# Editing a nanobody against a Thalassobaculum DUF6455 protein

The target is a DUF6455 domain-containing protein from Thalassobaculum.

Target sequence: MLGTRWVEEHSALFGRMAERKGVDWSKVTGPADAIAVRHAVHACLSCRDVAACRTALDAPADTPQDMEFCPNRELFERFTRTG

Starting nanobody, numbered sequentially along the chain: QVQLVESGGGPVEAGGSLRLSCAASGRTSYSAVDAWFRQAPGKEREFLSVLNLRDGRTSIADSVKGRFTMSRDPAKITVYLQMNGLKPEDTAVYYCAAGFMFINGLVTHEGFYDDWGQGTQVTVSS

Structure prediction before any mutation:
Amino acid sequence: MLGTRWVEEHSALFGRMAERKGVDWSKVTGPADAIAVRHAVHACLSCRDVAACRTALDAPADTPQDMEFCPNRELFERFTRTG
Amino acid sequence: QVQLVESGGGPVEAGGSLRLSCAASGRTSYSAVDAWFRQAPGKEREFLSVLNLRDGRTSIADSVKGRFTMSRDPAKITVYLQMNGLKPEDTAVYYCAAGFMFINGLVTHEGFYDDWGQGTQVTVSS
Repeated sequence: MLGTRWVEEHSALFGRMAERKGVDWSKVTGPADAIAVRHAVHACLSCRDVAACRTALDAPADTPQDMEFCPNRELFERFTRTG
Repeated sequence: QVQLVESGGGPVEAGGSLRLSCAASGRTSYSAVDAWFRQAPGKEREFLSVLNLRDGRTSIADSVKGRFTMSRDPAKITVYLQMNGLKPEDTAVYYCAAGFMFINGLVTHEGFYDDWGQGTQVTVSS
């Protein structure tokens, strides 16, 4: 059961991770893309690796970080500014 | 799940006004975004407006800016679409939608929203 604090924390981390990965949401151009992002939001809301996520995002942006825990790695790569 | 019901549609003369309501049940503090869309006959669903439930800010599509305004009644968990200066091209079924996160750039895409109302018909006569 999702609580308010759980949802707020995961939503903030989703946004921080997308920014850290250089995601450009203007690359979402069709209904399949929008649905994929909606599914990624739900994957994040189900994720229990909050401590790992927070630790990785609190590290400096120019430091390589292991993001293997994140279920949305491939989704974020799909919509990067450089891609 | 959020259950959404639109009301307030109907026939109206050109130049007239209508206020649409979207009543939500099952809404909790983790719903973060409400939006209005419309679909005219033979057209794809068009984004009209969005409300960020966390900060109360709204955004309106350019096509209806200056004529349509989105608002809410926090005491009743109801959102509204005020439509002024109605034109025949505003004839459509109007839908409200709800989602979990406000993501700028995504909130204009119908595929982003989890829950939808059944729609209310607005018919603007000449």

All structures and outcomes here are computed, and none has been tested in the lab.

## Y113Q

What happens when glutamine replaces the binder's Y113, in CDR3?

Prediction: A large loss. Y113 only grazes the target's R38, yet with glutamine the binder cannot be placed reliably. So faint a contact does not explain the drop, though the ring may help support the loop. The starting design remains the template, the best so far and the base for the next edit.

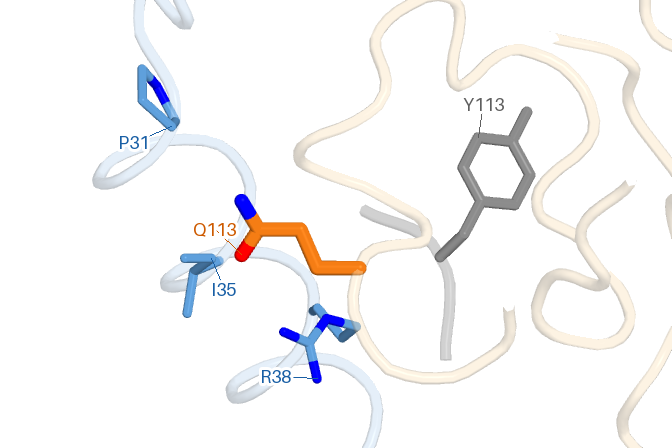
Y113Q overlaid on the template's pose, with the old side chain gray, the new one orange, and target residues P31, I35 and R38 blue. Each close-up shows one of several predicted models, with close polar atoms joined by dashes; the description keeps to bonds found in a majority of the models.

## G111I

Is there room for isoleucine at G111 in CDR3?

Prediction: The edit is computed to be unfavorable. The glycine backbone hydrogen-bonds to the target's R38, while the variant has no dependable pose. A branched side chain may crowd this spot or restrict a backbone shape that glycine adopts easily. G111 stays.

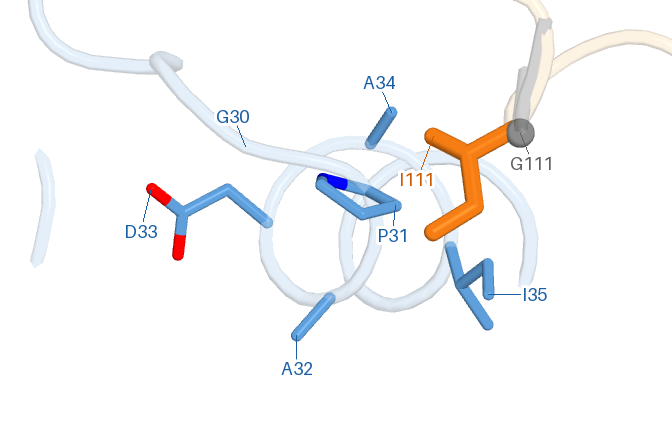
G111I overlaid on the template's pose, beside the target stretch from G30 to I35.

## F112D

How does aspartate fare in place of CDR3's F112?

Prediction: Predicted affinity decreases sharply. F112 lightly brushes the target's A34, V37, R38 and V41, and with aspartate the binding mode becomes uncertain. Despite the nearby arginine, this patch is mostly nonpolar and probably a costly place to bury a charge. The edit is dropped.

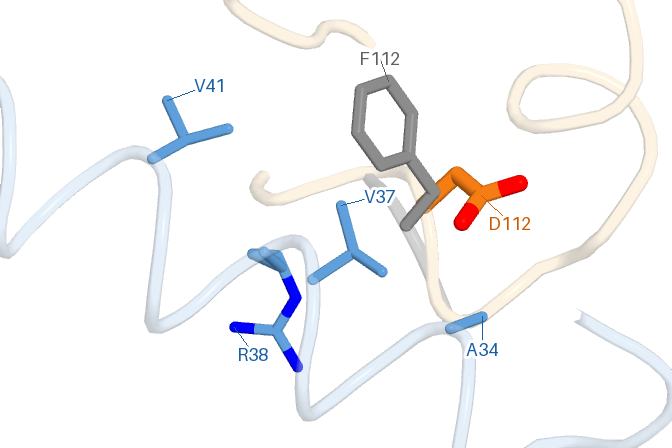
F112D overlaid on the template's pose, with target residues A34, V37, R38 and V41.

## D114Q

What if the binder's D114 becomes a neutral glutamine?

Prediction: This is predicted to impair binding. In CDR3, D114 forms a salt bridge with the target's R38 and a hydrogen bond to its H42. Glutamine loses both and merely skims R38. A new contact between binder Y30 and target T4 apparently cannot compensate, so aspartate stays.

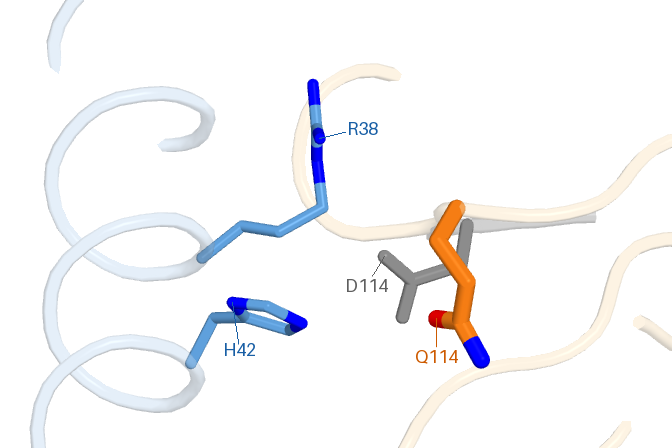
D114Q with target residues R38 and H42.

## F112M

Can methionine stand in for the binder's F112?

Prediction: Predicted affinity is essentially unchanged. Methionine settles against the target's A34 and V37, where phenylalanine makes only glancing contact. A flexible, sizeable hydrophobic side chain seems an adequate substitute on this helix, but the template keeps F112.

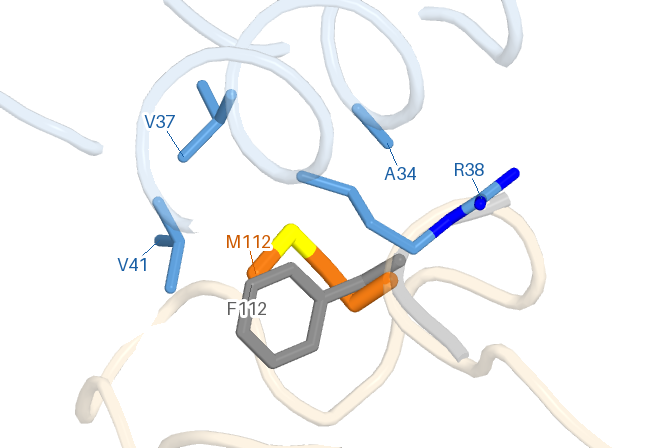
F112M with target residues A34, V37, R38 and V41.

## F112A

What does trimming the binder's F112 to alanine do?

Prediction: It brings a predicted loss. The ring's light contacts with the target's A34, V37, R38 and V41 give way to an unreliable pose. Since methionine is tolerated, the position probably needs bulk as well as nonpolar character. Alanine is set aside.

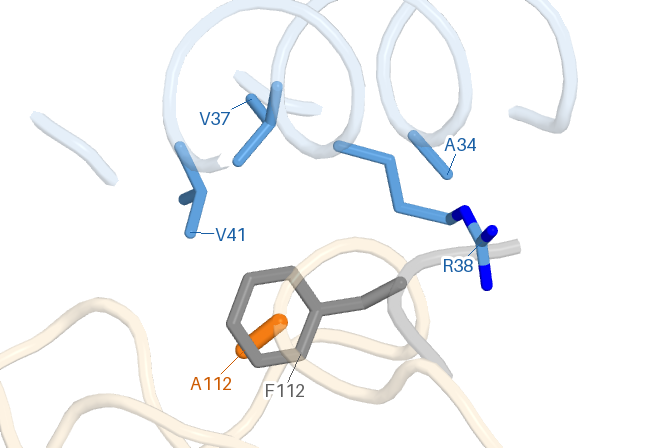
F112A with target residues A34, V37, R38 and V41.

## Y113F

What follows from removing the hydroxyl of the binder's Y113?

Prediction: A gain in predicted affinity. Phenylalanine grazes the target's R38 just as tyrosine does, but binder L106 now meets target A34, and binder F112 rests more firmly on target V37. The benefit may be indirect, with a plain ring letting CDR3 seat better. Y113F enters the template.

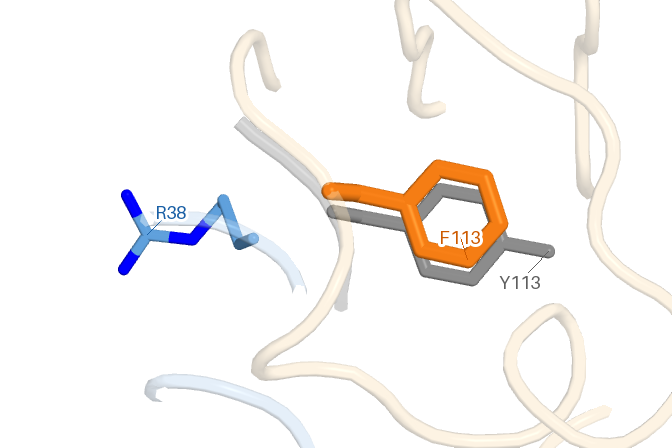
Y113F with target residue R38.

## F112Y

And what about adding a hydroxyl to the binder's F112?

Prediction: The edit is predicted to improve binding. In the current template, F112 lies against the target's V37 and R38, and tyrosine extends that coverage to V41. No new hydrogen bond appears, so fuller contact along the helix is the likelier reason. F112Y joins Y113F in the template.

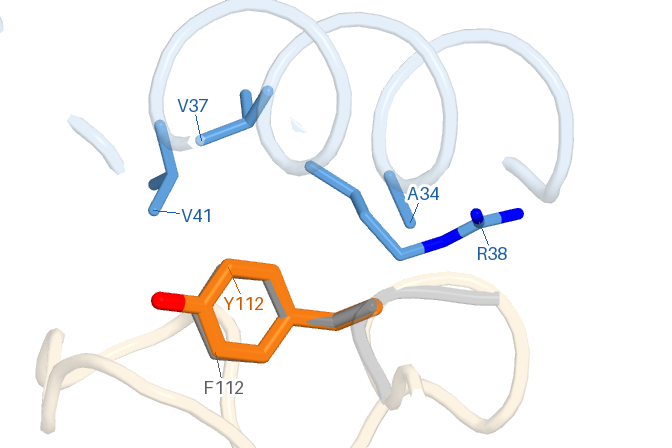
F112Y with target residues A34, V37, R38 and V41.

## M101L

Does leucine serve in place of M101 in CDR3?

Prediction: It is computed to be strongly unfavorable. Methionine spans the target's S11, F14, V41 and L45, whereas leucine misses L45. Binder F100, H109 and Y112 also lose contact with target L2, V28 and V41, respectively, although D114 regains its salt bridge to target R38. The shorter, branched side chain may fit this pocket poorly and unsettle the loop. It is not kept.

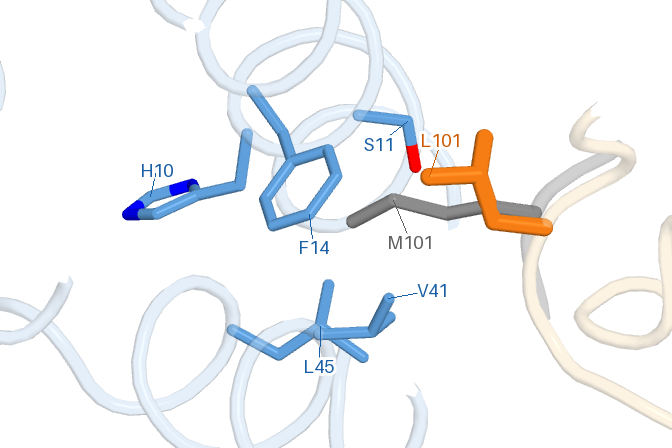
M101L with target residues H10, S11, F14, V41 and L45.

## L106M

How does the opposite swap, leucine to methionine, play out at CDR3's L106?

Prediction: Predicted affinity decreases. Leucine nestles among the target's W25, V28, A34 and V37, while methionine retains only V28 and V37. The branched shape seems to fill this hydrophobic patch better than a linear chain, and L106 remains.

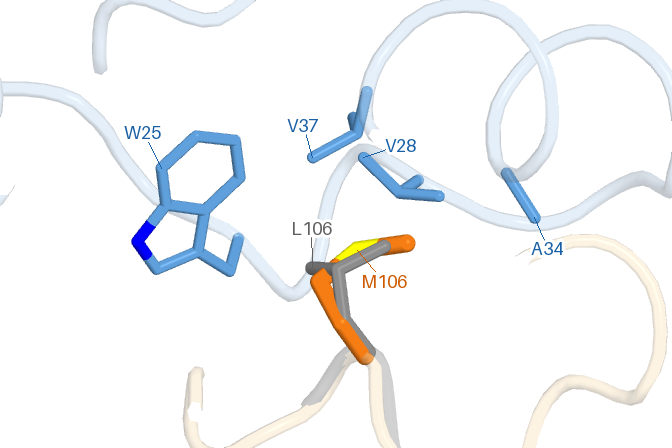
L106M with target residues W25, V28, A34 and V37.

## N104W

What does tryptophan do at N104 in CDR3?

Prediction: It is predicted to impair binding. Old and new side chains alike sit at the very edge of contact with the target's W25, and binder Y30 gains a hydrogen bond to the backbone of target L2. These contacts leave the loss unexplained. The template keeps asparagine.

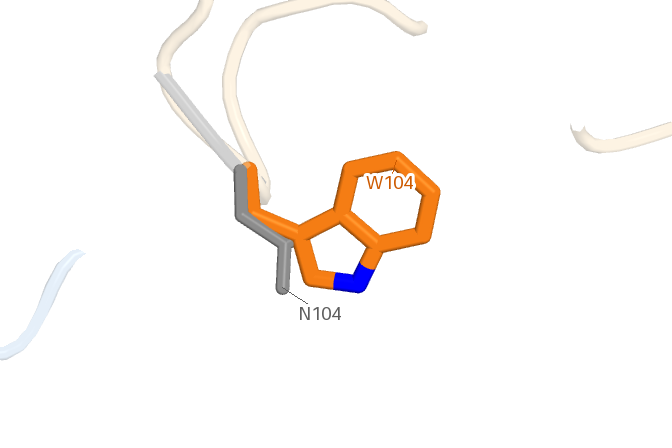
N104W, with no target residue close enough to be drawn.

## M101F

How does an aromatic ring fare at the binder's M101?

Prediction: The edit is computed to be favorable. Phenylalanine keeps methionine's contacts with the target's S11, F14, V41 and L45 and adds V7, H10 and C44. Binder H109 also recovers its hydrogen bond to the backbone of target V28. A broad ring probably fills the space between the target's helices more completely than methionine or leucine. M101F is carried forward.

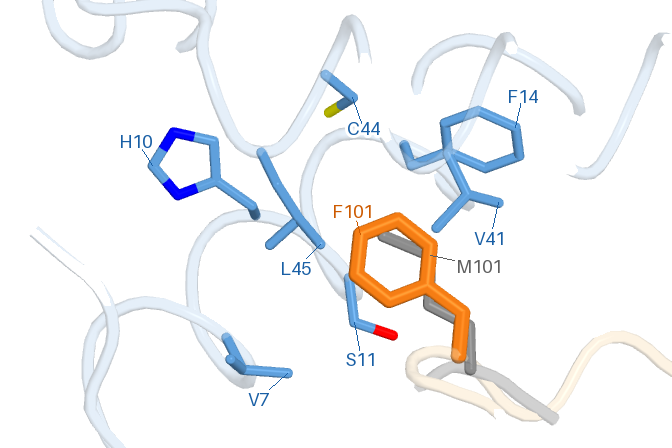
M101F with target residues V7, H10, S11, F14, V41, C44 and L45.

## F100L

Can leucine replace the neighboring F100 in CDR3?

Prediction: Computed binding is about the same. Phenylalanine touches the target's L2, H42 and L45. Leucine keeps L45 and trades the others for V41, suggesting that either hydrophobic shape can serve here. The template retains F100.

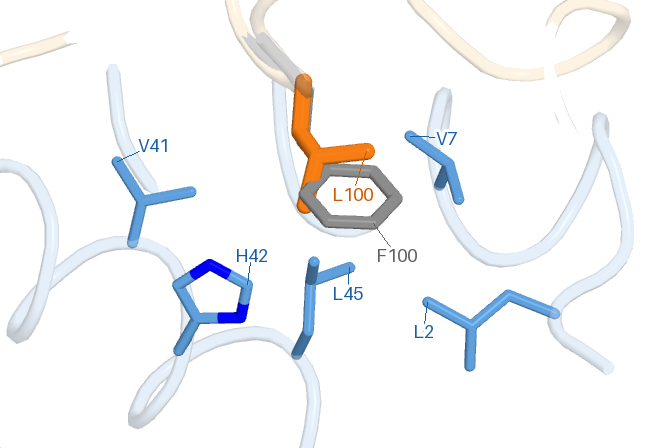
F100L with target residues L2, V7, V41, H42 and L45.

## H109F

What happens when CDR3's H109 becomes phenylalanine?

Prediction: A large predicted loss. Histidine hydrogen-bonds to the backbone of the target's V28 and contacts V28, T29 and A34. Phenylalanine cannot make that bond and lies against target G30, P31 and A34. The binder shifts, forming some new contacts but pulling its F100 from target H42 and its F101 from target V7 and H10. Histidine likely fixes the loop's position, and it stays.

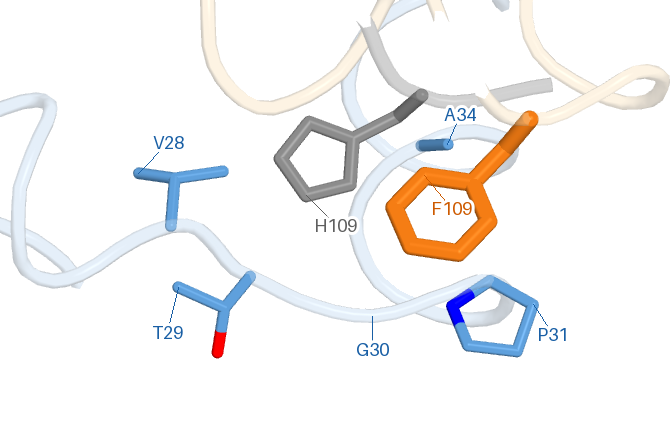
H109F with target residues V28, T29, G30, P31 and A34.

## Y30E

What is the effect of glutamate at Y30, over in CDR1?

Prediction: Predicted affinity holds about level. Tyrosine leans on the target's L2, while glutamate contacts G3 and T4 and hydrogen-bonds to T4. Near the target's N-terminus, polar and hydrophobic contacts seem to trade evenly. The edit is not adopted.

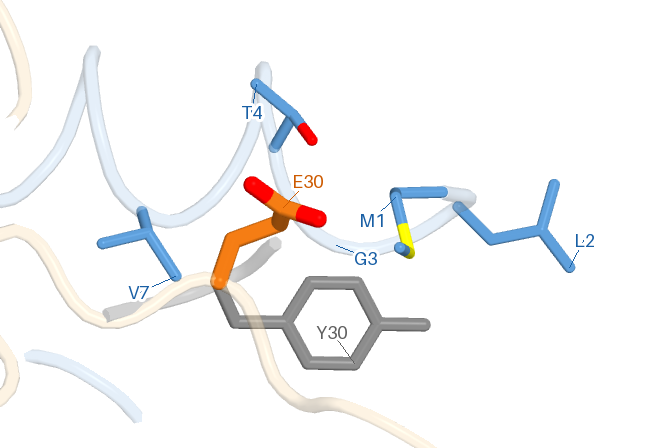
Y30E with target residues M1, L2, G3, T4 and V7.

## F113Y

What if the binder's F113 returns to tyrosine, with Y112 and F101 now in place?

Prediction: The reversal is predicted to impair binding severely. Either ring only skims the target's R38, but the binder moves. Its F101 loses side-chain contact with target H10, F14 and V41, even as binder F100 and F102 pick up V41 and F14, respectively. This again suggests that position 113 governs how the loop sits. F113 is retained.

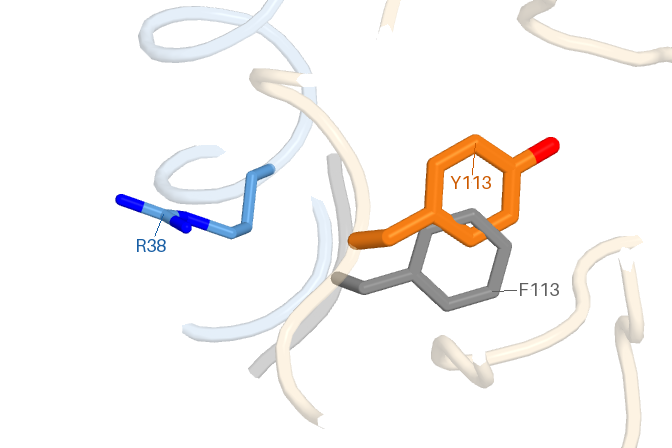
F113Y with target residue R38.

## Y30D

How does aspartate compare with the binder's Y30?

Prediction: The edit is computed to be neutral. Aspartate preserves the contact with the target's L2 and adds V7. Together with the glutamate result, this suggests that the position has little need for a ring. The template is unchanged.

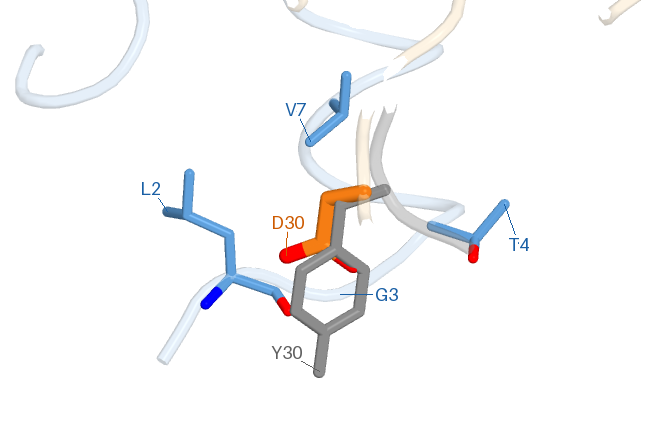
Y30D with target residues L2, G3, T4 and V7.

## G105S

Can serine take the place of G105 in CDR3?

Prediction: Predicted affinity decreases steeply. Both residues hardly reach the target's W25, but with serine, binder H109 loses its hydrogen bond to the target's V28 backbone and its contacts with V28 and T29. Glycine may permit a turn that holds H109 in position. G105 stays.

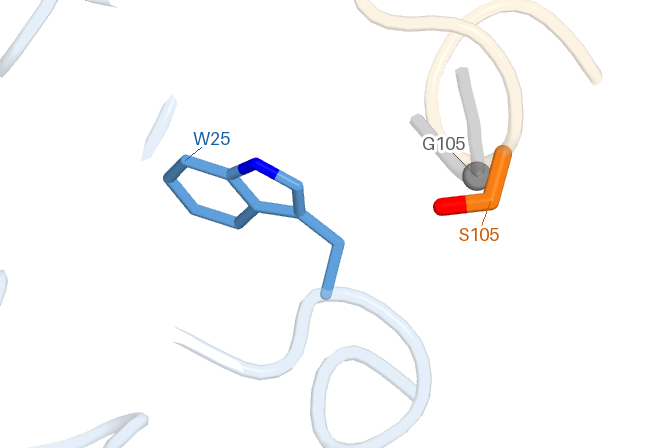
G105S with target residue W25.

## S29G

What does removing the side chain of S29 in CDR1 do?

Prediction: There is no appreciable change in predicted affinity. The serine backbone hydrogen-bonds to the target's T4, whereas glycine only brushes that residue. The bond appears to contribute little, and the template keeps serine.

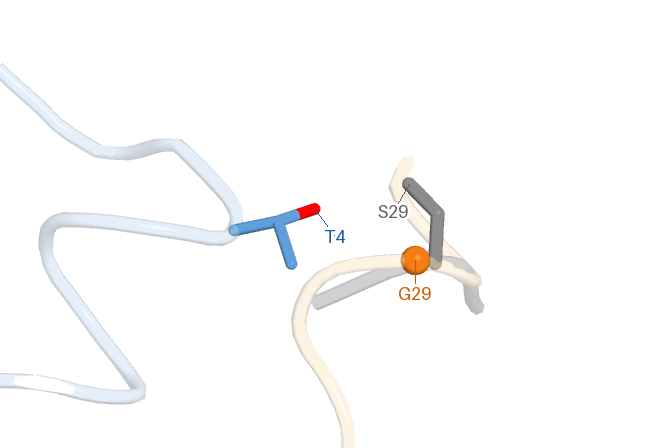
S29G with target residue T4.

## The resulting design

The best design carries Y113F, F112Y and M101F, all in CDR3. Together they give a large predicted gain over the start, with a confidently modelled interface.

Final sequence: QVQLVESGGGPVEAGGSLRLSCAASGRTSYSAVDAWFRQAPGKEREFLSVLNLRDGRTSIADSVKGRFTMSRDPAKITVYLQMNGLKPEDTAVYYCAAGFFFINGLVTHEGYFDDWGQGTQVTVSS

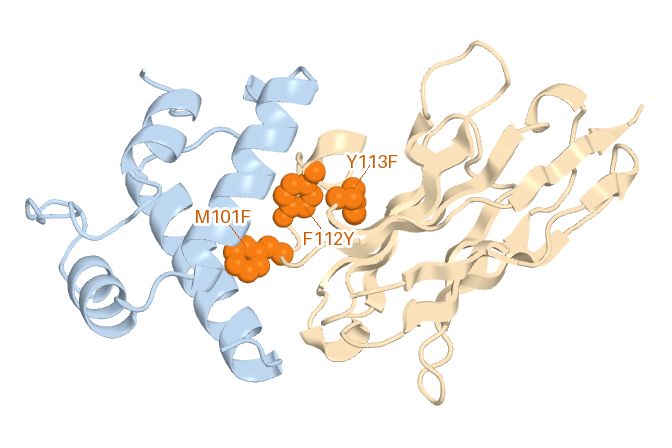
The whole final complex, with the target pale blue, the binder pale orange and the side chains that differ from the start as orange spheres.

## What this target wants from a binder

The predictions favor a CDR3 that covers the target's hydrophobic helical surface with well-fitted side chains. Phenylalanine is preferred at binder position 101, among target V7, F14, V41 and L45. Tyrosine does best at 112, along target V37, R38 and V41, and leucine suits 106, beside target W25 and V28. Binder I103 also contacts target F14 and W25 but was never varied, while position 100 accepts phenylalanine or leucine.

Around this core, the predictions favor binder H109 for its hydrogen bond to the target's V28 backbone, and D114 facing target R38 and H42. They also favor glycine at binder positions 105 and 111 and phenylalanine at 113, probably for the shape these give the loop. CDR1 positions 29 and 30 tolerate the edits tried.

The binder choices computed to be unfavorable are leucine at 101, tryptophan at 104, methionine at 106, a small or acidic residue at 112, and glutamine or tyrosine at 113. Replacing either glycine, or giving up the polar contacts of H109 or D114, is also predicted to weaken binding.